# Side-chain replacements in an antibody Fv modelled against an HPt domain

The starting design is an antibody Fv that sits against a largely helical surface of an HPt domain-containing protein from Flavobacteriaceae. All structures are models, and every effect on binding is computed from them, not measured.

Target sequence: MEVPNTNYIKQLAGDDIAFEQQFITILKDEFPAEYKEYFEHVENDSYKETALIVHKIKHKFNILGLEESYHLAQAYEADLLLKKTVKAPEFKAVLDMVGDYIEKM

Starting design: VH: QVQLQQSGAELVRPGTSVKVSCKASGYTFEDYNMEWIKQRPGQGLEWIGVIVPYFGLTNYNEKFRVKATLTADKSSSTAYMQLSSLTSDDSAVYFCARIEDYYWGQGTLVTVSA VL: DIVMTQAAPSVPVTPGESVSISCRSSKSLLYGAGEYLLFWFLQRPGQSPQVLIYRASERFSGVPDRFSGSGSGTAFTLRISRVEAEDVGVYYCMQALKSPRTFGSGTRLEIK

Here is the predicted structure of the unmutated complex.
């Protein structure tokens, strides 16, 4: 299935290594806290706050070339505003995969 | 429904700066990149650069790296391009665009008077 | 930078006939397993460019089926059948494979 990669980042950056590195730095600096925050909001049944953090996280899926996962997150975000969580297991699976990828970057 | 509305024509003097705005509507501004394109009268199209509004990151065509500065204001859903140290070569129509999603602004004519 | 070449600066056509416009790239525009990141735009006088074709052969929504794109690798063609007066303008190809995005010099369609 879909796996994270830096092809989109490289496409945008062209030959600009500094631009490419800025994305990598943002991913490494922000994702771990967003991961933790997501589960805290889920554990507290804080649907609106969960939707807000899912909104932030989906942009990182897009940057990592995860187009299908971006759309999953977008639908999940909308579901959460209606207090629906059926997509949570799929979202978690992507979240774990992305976390592993970012850590090894 | 997606609309990119650019600021009006500018008549400016050499050596000054100009700032062109591009107000987006009909979509979530921060979810999509914004790109800028230059077209001199009767000539082709040149890509200036891209801004990624969610992250505030920019990348430029090397030809424009010193000339242009791209910014975005998420609260007003507006992208900006500032052109500095204007010369007659900067006289052109400038477009903002979501090129990958095929939406272009109407263009902004900048005229640098000699 | 990837150089995009449109060898013909203009092409005349009689209304109702067909025309082809060529575009070549200095590098293959292949992305992934078979996509070519090549776009065609039409710019009518006094207007913004408007997309006609993306991924070398896909028509953008609302574009008439008399417009078609083809090609692969480094060579691409836009074909316009049954040309109408509203088709007058400049046609540009553009590559989206790598920044900076680059455009061909344009081909003006002239009705004669």
């Amino acid at each position: 299935m879909e796996v994270p990669n830096t092809n989109y980042i490289k496409q945008l950056a062209g030959d600009d290594i500094a631009f490419e590195q800025q994305f990598i730095t943002i991913l490494k600096d922000e994702f771990p806290a967003e991961y933790k925050e997501y589960f805290e909001h889920v554990e507290n049944d804080s649907y609106k706050e969960t939707a807000l953090i899912v909104h932030k996280i989906k942009h990182k899926f897009n940057i990592l070339g995860l187009e299908e996962s971006y759309h999953l997150a977008q639908a999940y975000e909308a579901d959460l505003l209606l207090k629906k969580t059926v997509k949570a297991p799929e979202f978690k699976a992507v979240l774990d995969m992305v976390g592993d990828y970012i850590e090894k970057m | 429904q997606v609309q990119l509305q650019q600021s009006g024509a500018e008549l400016v003097r050499p050596g000054t700066s100009v700032k062109v705005s591009c107000k987006a509507s009909g979509y979530t501004f921060e979810d999509y990149n914004m790109e800028w394109i230059k077209q001199r009268p009767g000539q082709g199209l040149e890509w200036i650069g891209v801004i990624v509004p969610y992250f505030g990151l920019t990348n430029y065509n090397e030809k424009f790296r010193v000339k242009a500065t791209l910014t975005a204001d998420k609260s007003s859903s507006t992208a900006y391009m500032q052109l500095s140290s204007l010369t007659s070569d900067d006289s052109a129509v400038y477009f903002c665009a979501r090129i990958e999603d095929y939406y272009w602004g109407q263009g902004t004519l900048v005229t640098v008077s000699a | 930078d990837i150089v995009m070449t449109q060898a013909a600066p203009s092409v005349p056509v009689t209304p109702g006939e067909s025309v082809s416009i060529s575009c070549r790239s200095s590098k293959s525009l292949l992305y992934g397993a078979g996509e070519y990141l090549l776009f065609w735009f039409l710019q009518r006088p006094g207007q913004s460019p408007q997309v006609l074709i993306y991924r070398a052969s896909e028509r953008f929504s609302g574009v008439p089926d008399r417009f078609s794109g083809s090609g692969s690798g480094t060579a691409f063609t836009l074909r316009i059948s049954r040309v109408e007066a509203e088709d007058v303008g400049v046609y540009y190809c553009m590559q989206a494979l790598k920044s900076p995005r680059t455009f061909g010099s344009g081909t003006r369609l002239e009705i004669k």

Numbering is sequential along each chain. HC and LC mark the binder's heavy and light chains, and residues without a prefix belong to the target.

In CDR-H2, HC Val52, HC Phe55 and HC Leu57 cover a hydrophobic patch formed by Phe23, Ile26 and Ile63. CDR-H1 hydrogen-bonds to Tyr8, His55 and His59. HC Asn59 and CDR-L3 engage the backbone from Gln11 to Ala13, where a helix ends. In the loop beyond, Asp15 and Asp16 form salt bridges with LC Lys98 and HC Arg65, respectively.

## 1. HC L57I

Predicted binding is weaker than for the starting design. Isoleucine keeps the leucine's contacts with Gln22, Phe23 and Ile26 and adds Phe19, but HC Asn59 loses its hydrogen bond to the Ala13 backbone. Branching closer to the main chain may shift the loop enough to offset the added packing.

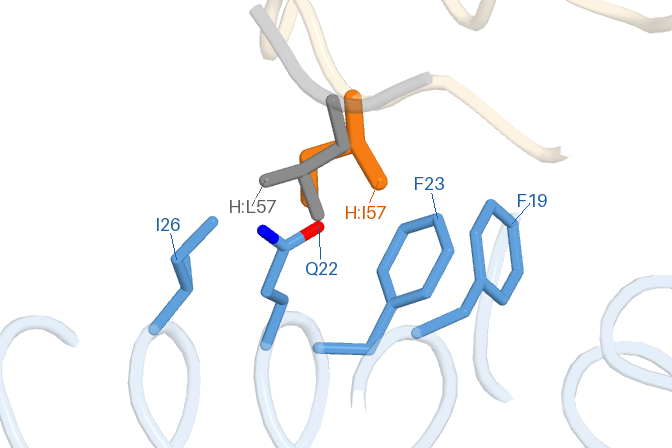
HC L57I beside Phe19, Gln22, Phe23 and Ile26, with the old side chain gray, the new one orange and target residues blue. The close-ups each come from a single predicted structure, whose polar contacts are dashed; some don't hold up in repeat predictions, and the text doesn't count them.

## 2. HC Y54L+L57W, LC S99Y

This combination is predicted to be very harmful. It removes the HC Tyr54 ring from His59, enlarges HC Leu57 at the hydrophobic patch, and puts a ring where LC Ser99 bonds to the Gln11 and Leu12 backbone. Crowding is plausible, but the variant cannot be placed reliably on the target.

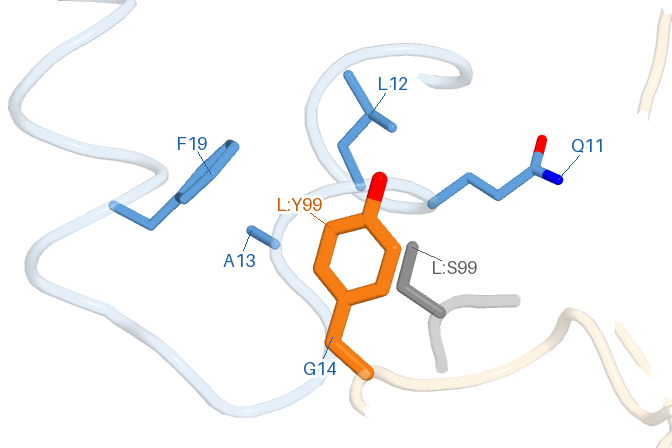
LC S99Y with Gln11, Leu12, Ala13, Gly14 and Phe19.

## 3. HC N59K

The modelled interface deteriorates sharply. In the current lead, this CDR-H2 asparagine hydrogen-bonds to the backbone of Leu12 and Ala13 and rests against Phe19. Lysine's position is uncertain, but a long, charged side chain probably cannot reproduce the fit of a compact amide.

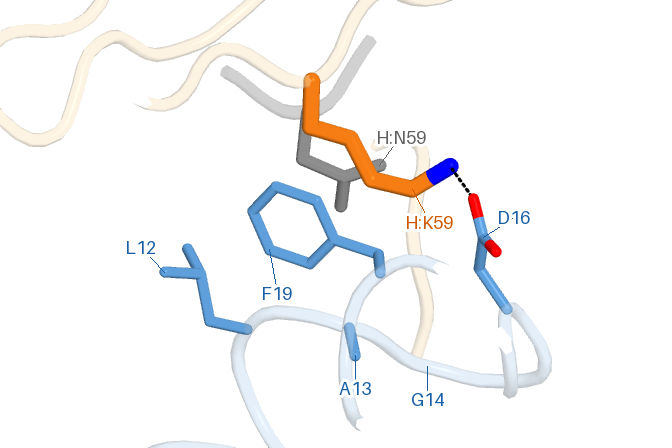
HC N59K with Leu12, Ala13, Gly14, Asp16 and Phe19.

## 4. HC Y54H, LC Y31D+S99P

The variant is expected to be a weaker binder, and its binding geometry is unresolved. Histidine offers His59 a smaller ring, while aspartate brings charge to a CDR-L1 site that only grazes Asn7 and Gln11. Proline lacks both the hydroxyl and the backbone NH of LC Ser99, which could undermine hydrogen bonding to Gln11 and Leu12.

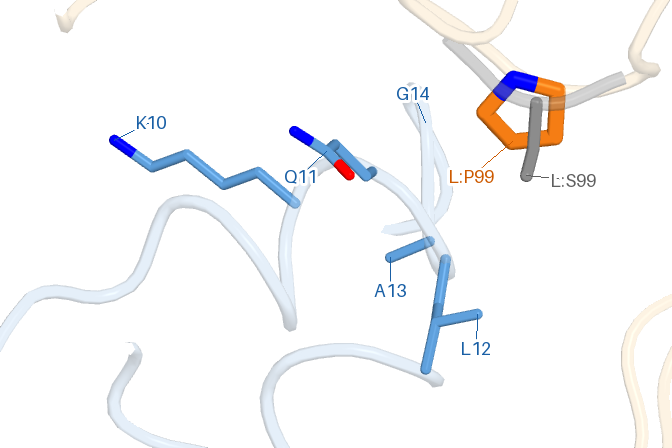
LC S99P with target residues Lys10 through Gly14.

## 5. HC D31E+N33S+Y54N

Predicted binding is much weaker. HC Asp31 and HC Tyr54 both contact His59 in the current lead, and HC Asn33 hydrogen-bonds to Tyr8. Lengthening the acid, removing the ring and shortening the asparagine could each disturb these contacts. With no dependable model of the complex, their effects cannot be separated.

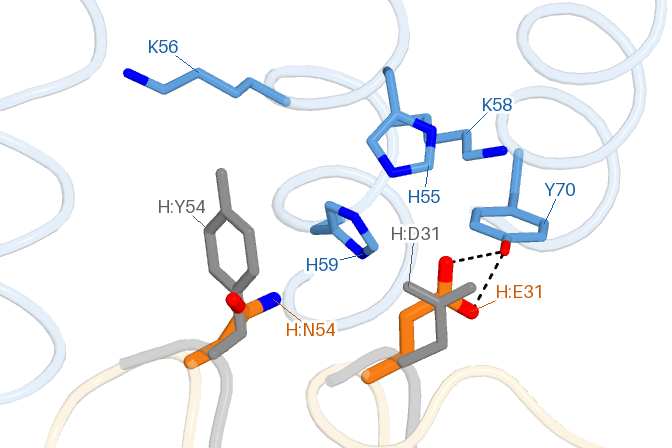
HC D31E+Y54N near His55, Lys56, Lys58, His59 and Tyr70.

## 6. HC Y54H, LC S99R

The pair is predicted to be strongly harmful, and how it would dock is unclear. Besides shrinking the ring against His59, it substitutes a long cation for the small serine at the Gln11 and Leu12 backbone. Arginine may not fit there, although HC Y54H could also contribute.

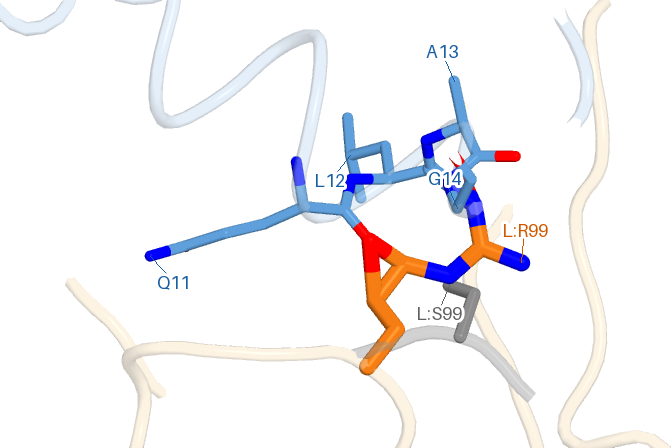
LC S99R with Gln11, Leu12, Ala13 and Gly14.

## 7. HC F55Y, LC L97V

The modelled interface improves, and this variant becomes the current lead. HC Tyr55 retains the phenylalanine's packing on Phe23, Ile26 and Ile63, loses contact with His59 in this model, and gains a hydrogen bond to Lys60. Tyrosine suits a greasy patch with a charged rim, since its ring covers the patch while its hydroxyl reaches the edge. LC position 97 only brushes Gln11 before and after, so the tyrosine is the likelier contributor, though it is not tested alone.

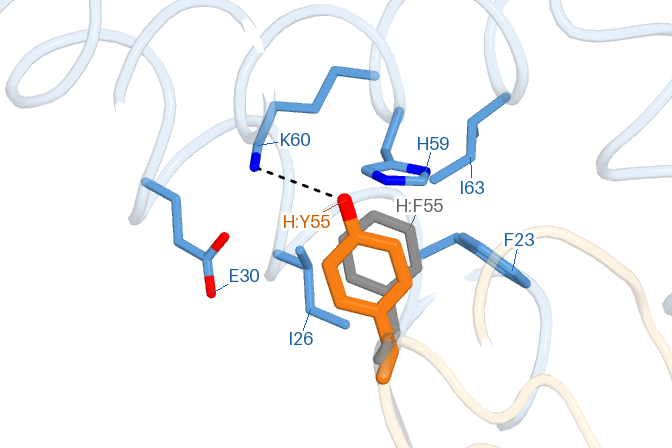
HC F55Y among Phe23, Ile26, Glu30, His59, Lys60 and Ile63.

## 8. HC N33R, LC S99I

Relative to the current lead, predicted binding is weaker. HC Arg33 trades the asparagine's hydrogen bond to Tyr8 for one to Gln11 and lies against Tyr8 and Leu12. LC Ile99 keeps the main-chain bond to Gln11 and packs on Leu12 and Ala13, but loses the serine's side-chain hydrogen bonds. HC Asp31 and HC Glu100 gain contacts too, so the lost polar pairings may matter more than the added contacts.

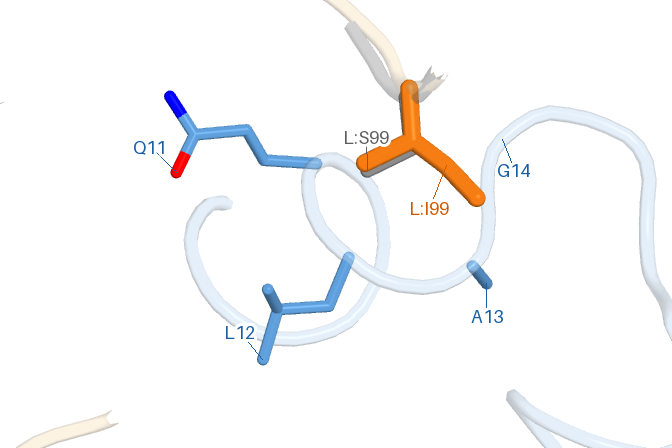
LC S99I with Gln11, Leu12, Ala13 and Gly14.

## 9. HC D31Y+N59D, LC Y31L

A much weaker binder is expected, with no trustworthy placement on the target. HC Asp31 hydrogen-bonds to His59 and Tyr70 in the current lead, and LC Tyr31 lies against Asn7 and Gln11. Both are replaced by quite different side chains. Aspartate at HC position 59 also lacks the amide donor that backbone carbonyls need, one possible cause among several.

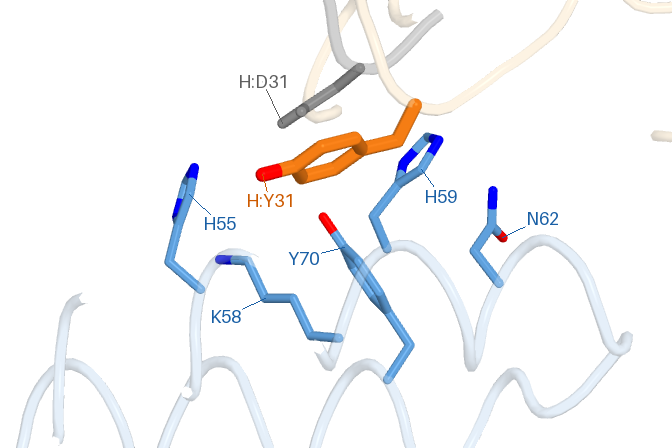
HC D31Y near His55, Lys58, His59, Asn62 and Tyr70.

## 10. LC R101F

This replacement is predicted to be helpful and is carried forward. The CDR-L3 arginine has no persistent target contact, whereas phenylalanine packs against Gln11. HC Glu100 now hydrogen-bonds to Gln11, LC Tyr31 bonds to the Tyr8 backbone, and LC Ser99 packs on Leu12. HC Val52 loses Phe23, and the LC Ser99 side chain loses its bond to Gln11. Exchanging a flexible charge for a flat, nonpolar surface appears to seat this helix better.

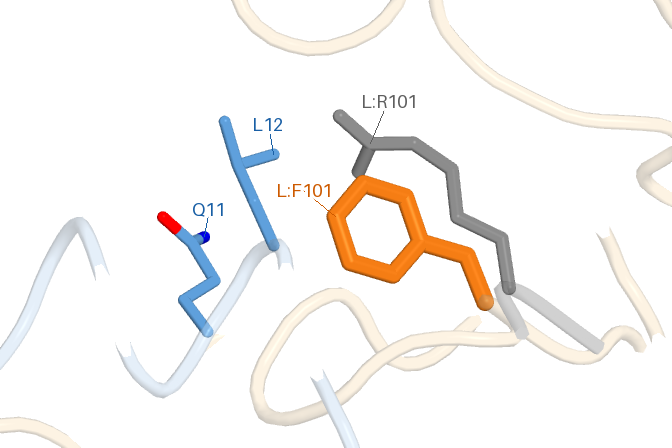
LC R101F beside Gln11 and Leu12.

## 11. LC S99Y

On its own, this replacement makes the modelled interface deteriorate severely. Tyrosine preserves the main-chain bond to Gln11 and packs on Gln11 and Leu12, but loses the serine's bond to the Leu12 backbone. Despite new contacts elsewhere, the salt bridge from HC Arg65 to Asp16 disappears, as do HC Leu57 packing on Gln22 and LC Tyr31 packing on Gln11. The ring seems to displace the binder from a site suited to a small polar residue.

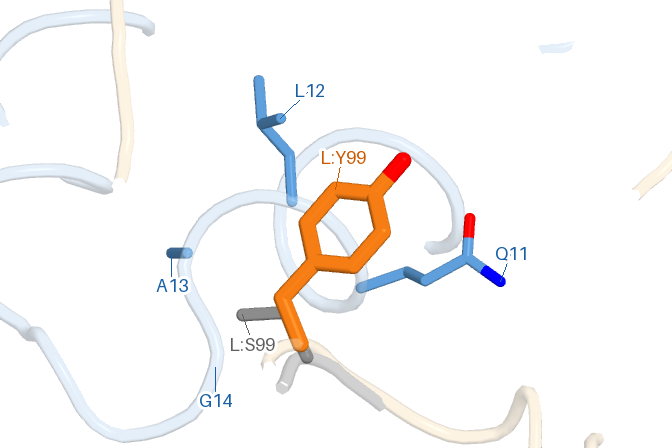
LC S99Y with Gln11, Leu12, Ala13 and Gly14.

## 12. HC P53V+T58A+E100D

Predicted binding is stronger, and all three replacements enter the current lead. HC position 53 makes no steady contact either way, and HC position 58 stays at the fringe of Phe19. In CDR-H3, the shorter HC Asp100 gives up the hydrogen bond to Gln11 and only skims Tyr8. The gains lie elsewhere: HC Glu30 packs on His55, while HC Asp31 forms a salt bridge with Lys58 and a main-chain hydrogen bond to Tyr70. This suggests an indirect adjustment of the loops that cannot be assigned to one replacement.

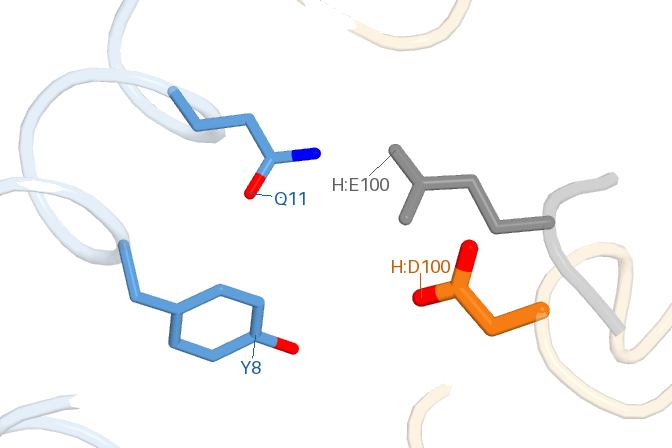
HC E100D near Tyr8 and Gln11.

## 13. HC L57I+A58S

The pair is predicted to be harmless but offers no advantage, so the current lead stays. Isoleucine again adds Phe19, here alongside Gln22 and Phe23, and serine remains as peripheral as alanine. Unlike in variant 1, HC Asn59 loses no hydrogen bond, which may explain the milder outcome.

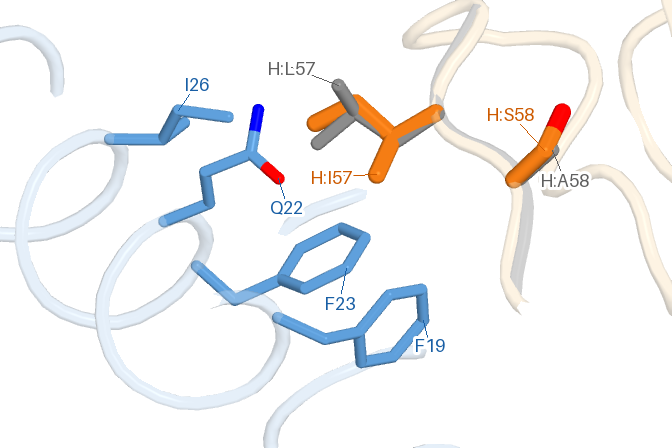
HC L57I+A58S with Phe19, Gln22, Phe23 and Ile26.

## 14. HC D31I+Y55V

This variant is expected to be a far weaker binder. HC Ile31 still touches His59 but loses the aspartate's salt bridge with Lys58 and its hydrogen bonds to His59, Tyr70 and Gln74. HC Val55 retains Phe23 and Ile26 without reaching His59, Lys60 or Ile63. HC Tyr54 picks up Lys56, Lys60 and Ile63, apparently too little to compensate for the missing acid and ring.

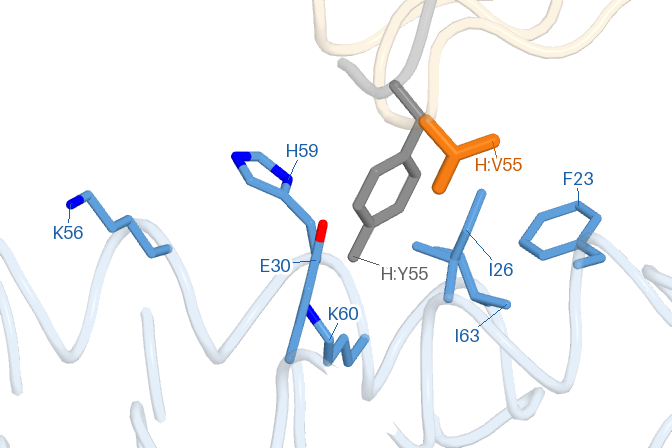
HC Y55V among Phe23, Ile26, Glu30, Lys56, His59, Lys60 and Ile63.

## 15. HC E30Q+Y32T+Y55N

The modelled interface deteriorates. HC Gln30 loses the glutamate's hold on His55, HC Thr32 drops a marginal contact with Gln74, and HC Asn55 keeps only Ile26. HC Tyr54 and HC Leu57 gain some hydrophobic packing, but the unchanged HC Asp31 loses Lys58, Tyr70 and Gln74. Both a loosened CDR-H1 and the small polar residue at the patch may contribute.

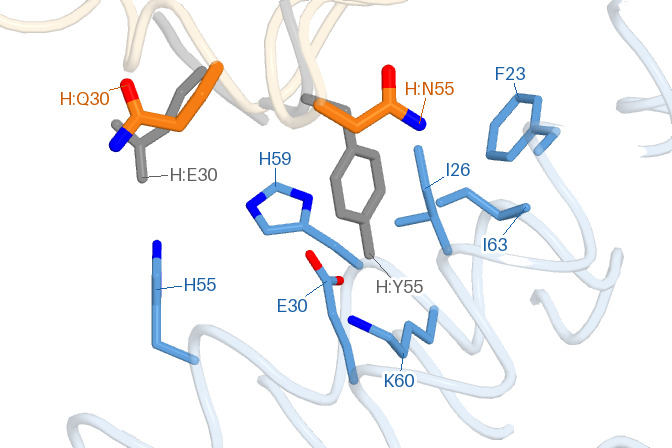
HC Y55N+E30Q with Phe23, Ile26, Glu30, His55, His59, Lys60 and Ile63.

## The final design and what the predictions favor

The best design is variant 12, which carries HC P53V+F55Y+T58A+E100D and LC L97V+R101F. Its interface is modelled with confidence, and its predicted binding is much stronger than that of the starting design.

Final design: VH: QVQLQQSGAELVRPGTSVKVSCKASGYTFEDYNMEWIKQRPGQGLEWIGVIVVYYGLANYNEKFRVKATLTADKSSSTAYMQLSSLTSDDSAVYFCARIDDYYWGQGTLVTVSA VL: DIVMTQAAPSVPVTPGESVSISCRSSKSLLYGAGEYLLFWFLQRPGQSPQVLIYRASERFSGVPDRFSGSGSGTAFTLRISRVEAEDVGVYYCMQAVKSPFTFGSGTRLEIK

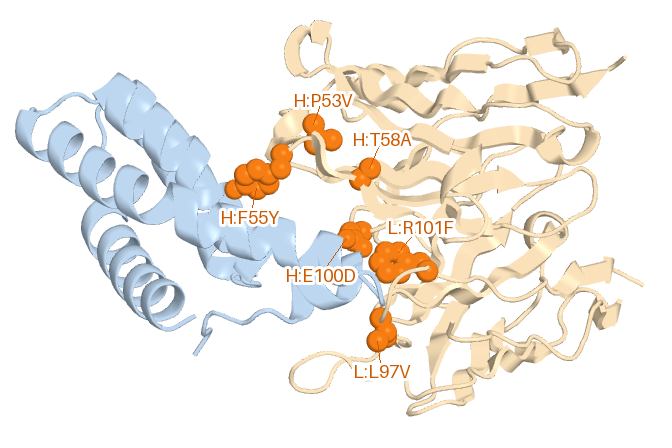
The final complex, with the target pale blue, the binder pale orange and side chains that differ from the start as orange spheres.

At the hydrophobic patch, the predictions favor an aromatic ring at HC position 55, with tyrosine also reaching Lys60, supported by HC Val52 and HC Leu57. Around His55, Lys58 and His59, they favor keeping acidic HC Glu30 and HC Asp31 beside aromatic HC Tyr54. These preferences come from combined replacements and are correspondingly tentative.

Single replacements give clearer evidence at the helix end. There the models prefer the compact hydrogen-bonding side chains of HC Asn59 and LC Ser99, with nonpolar LC Phe101 against Gln11. The final interface also keeps HC Asn33 at Tyr8, LC Tyr31 at Asn7 and Gln11, and the salt bridges from LC Lys98 and HC Arg65 to the acidic loop.

The predictions argue against bulk at LC position 99, lysine at HC position 59 and, less directly, small residues at HC position 55 or loss of the CDR-H1 acids. Extra packing is not favored when it costs hydrogen bonds to the target's exposed backbone.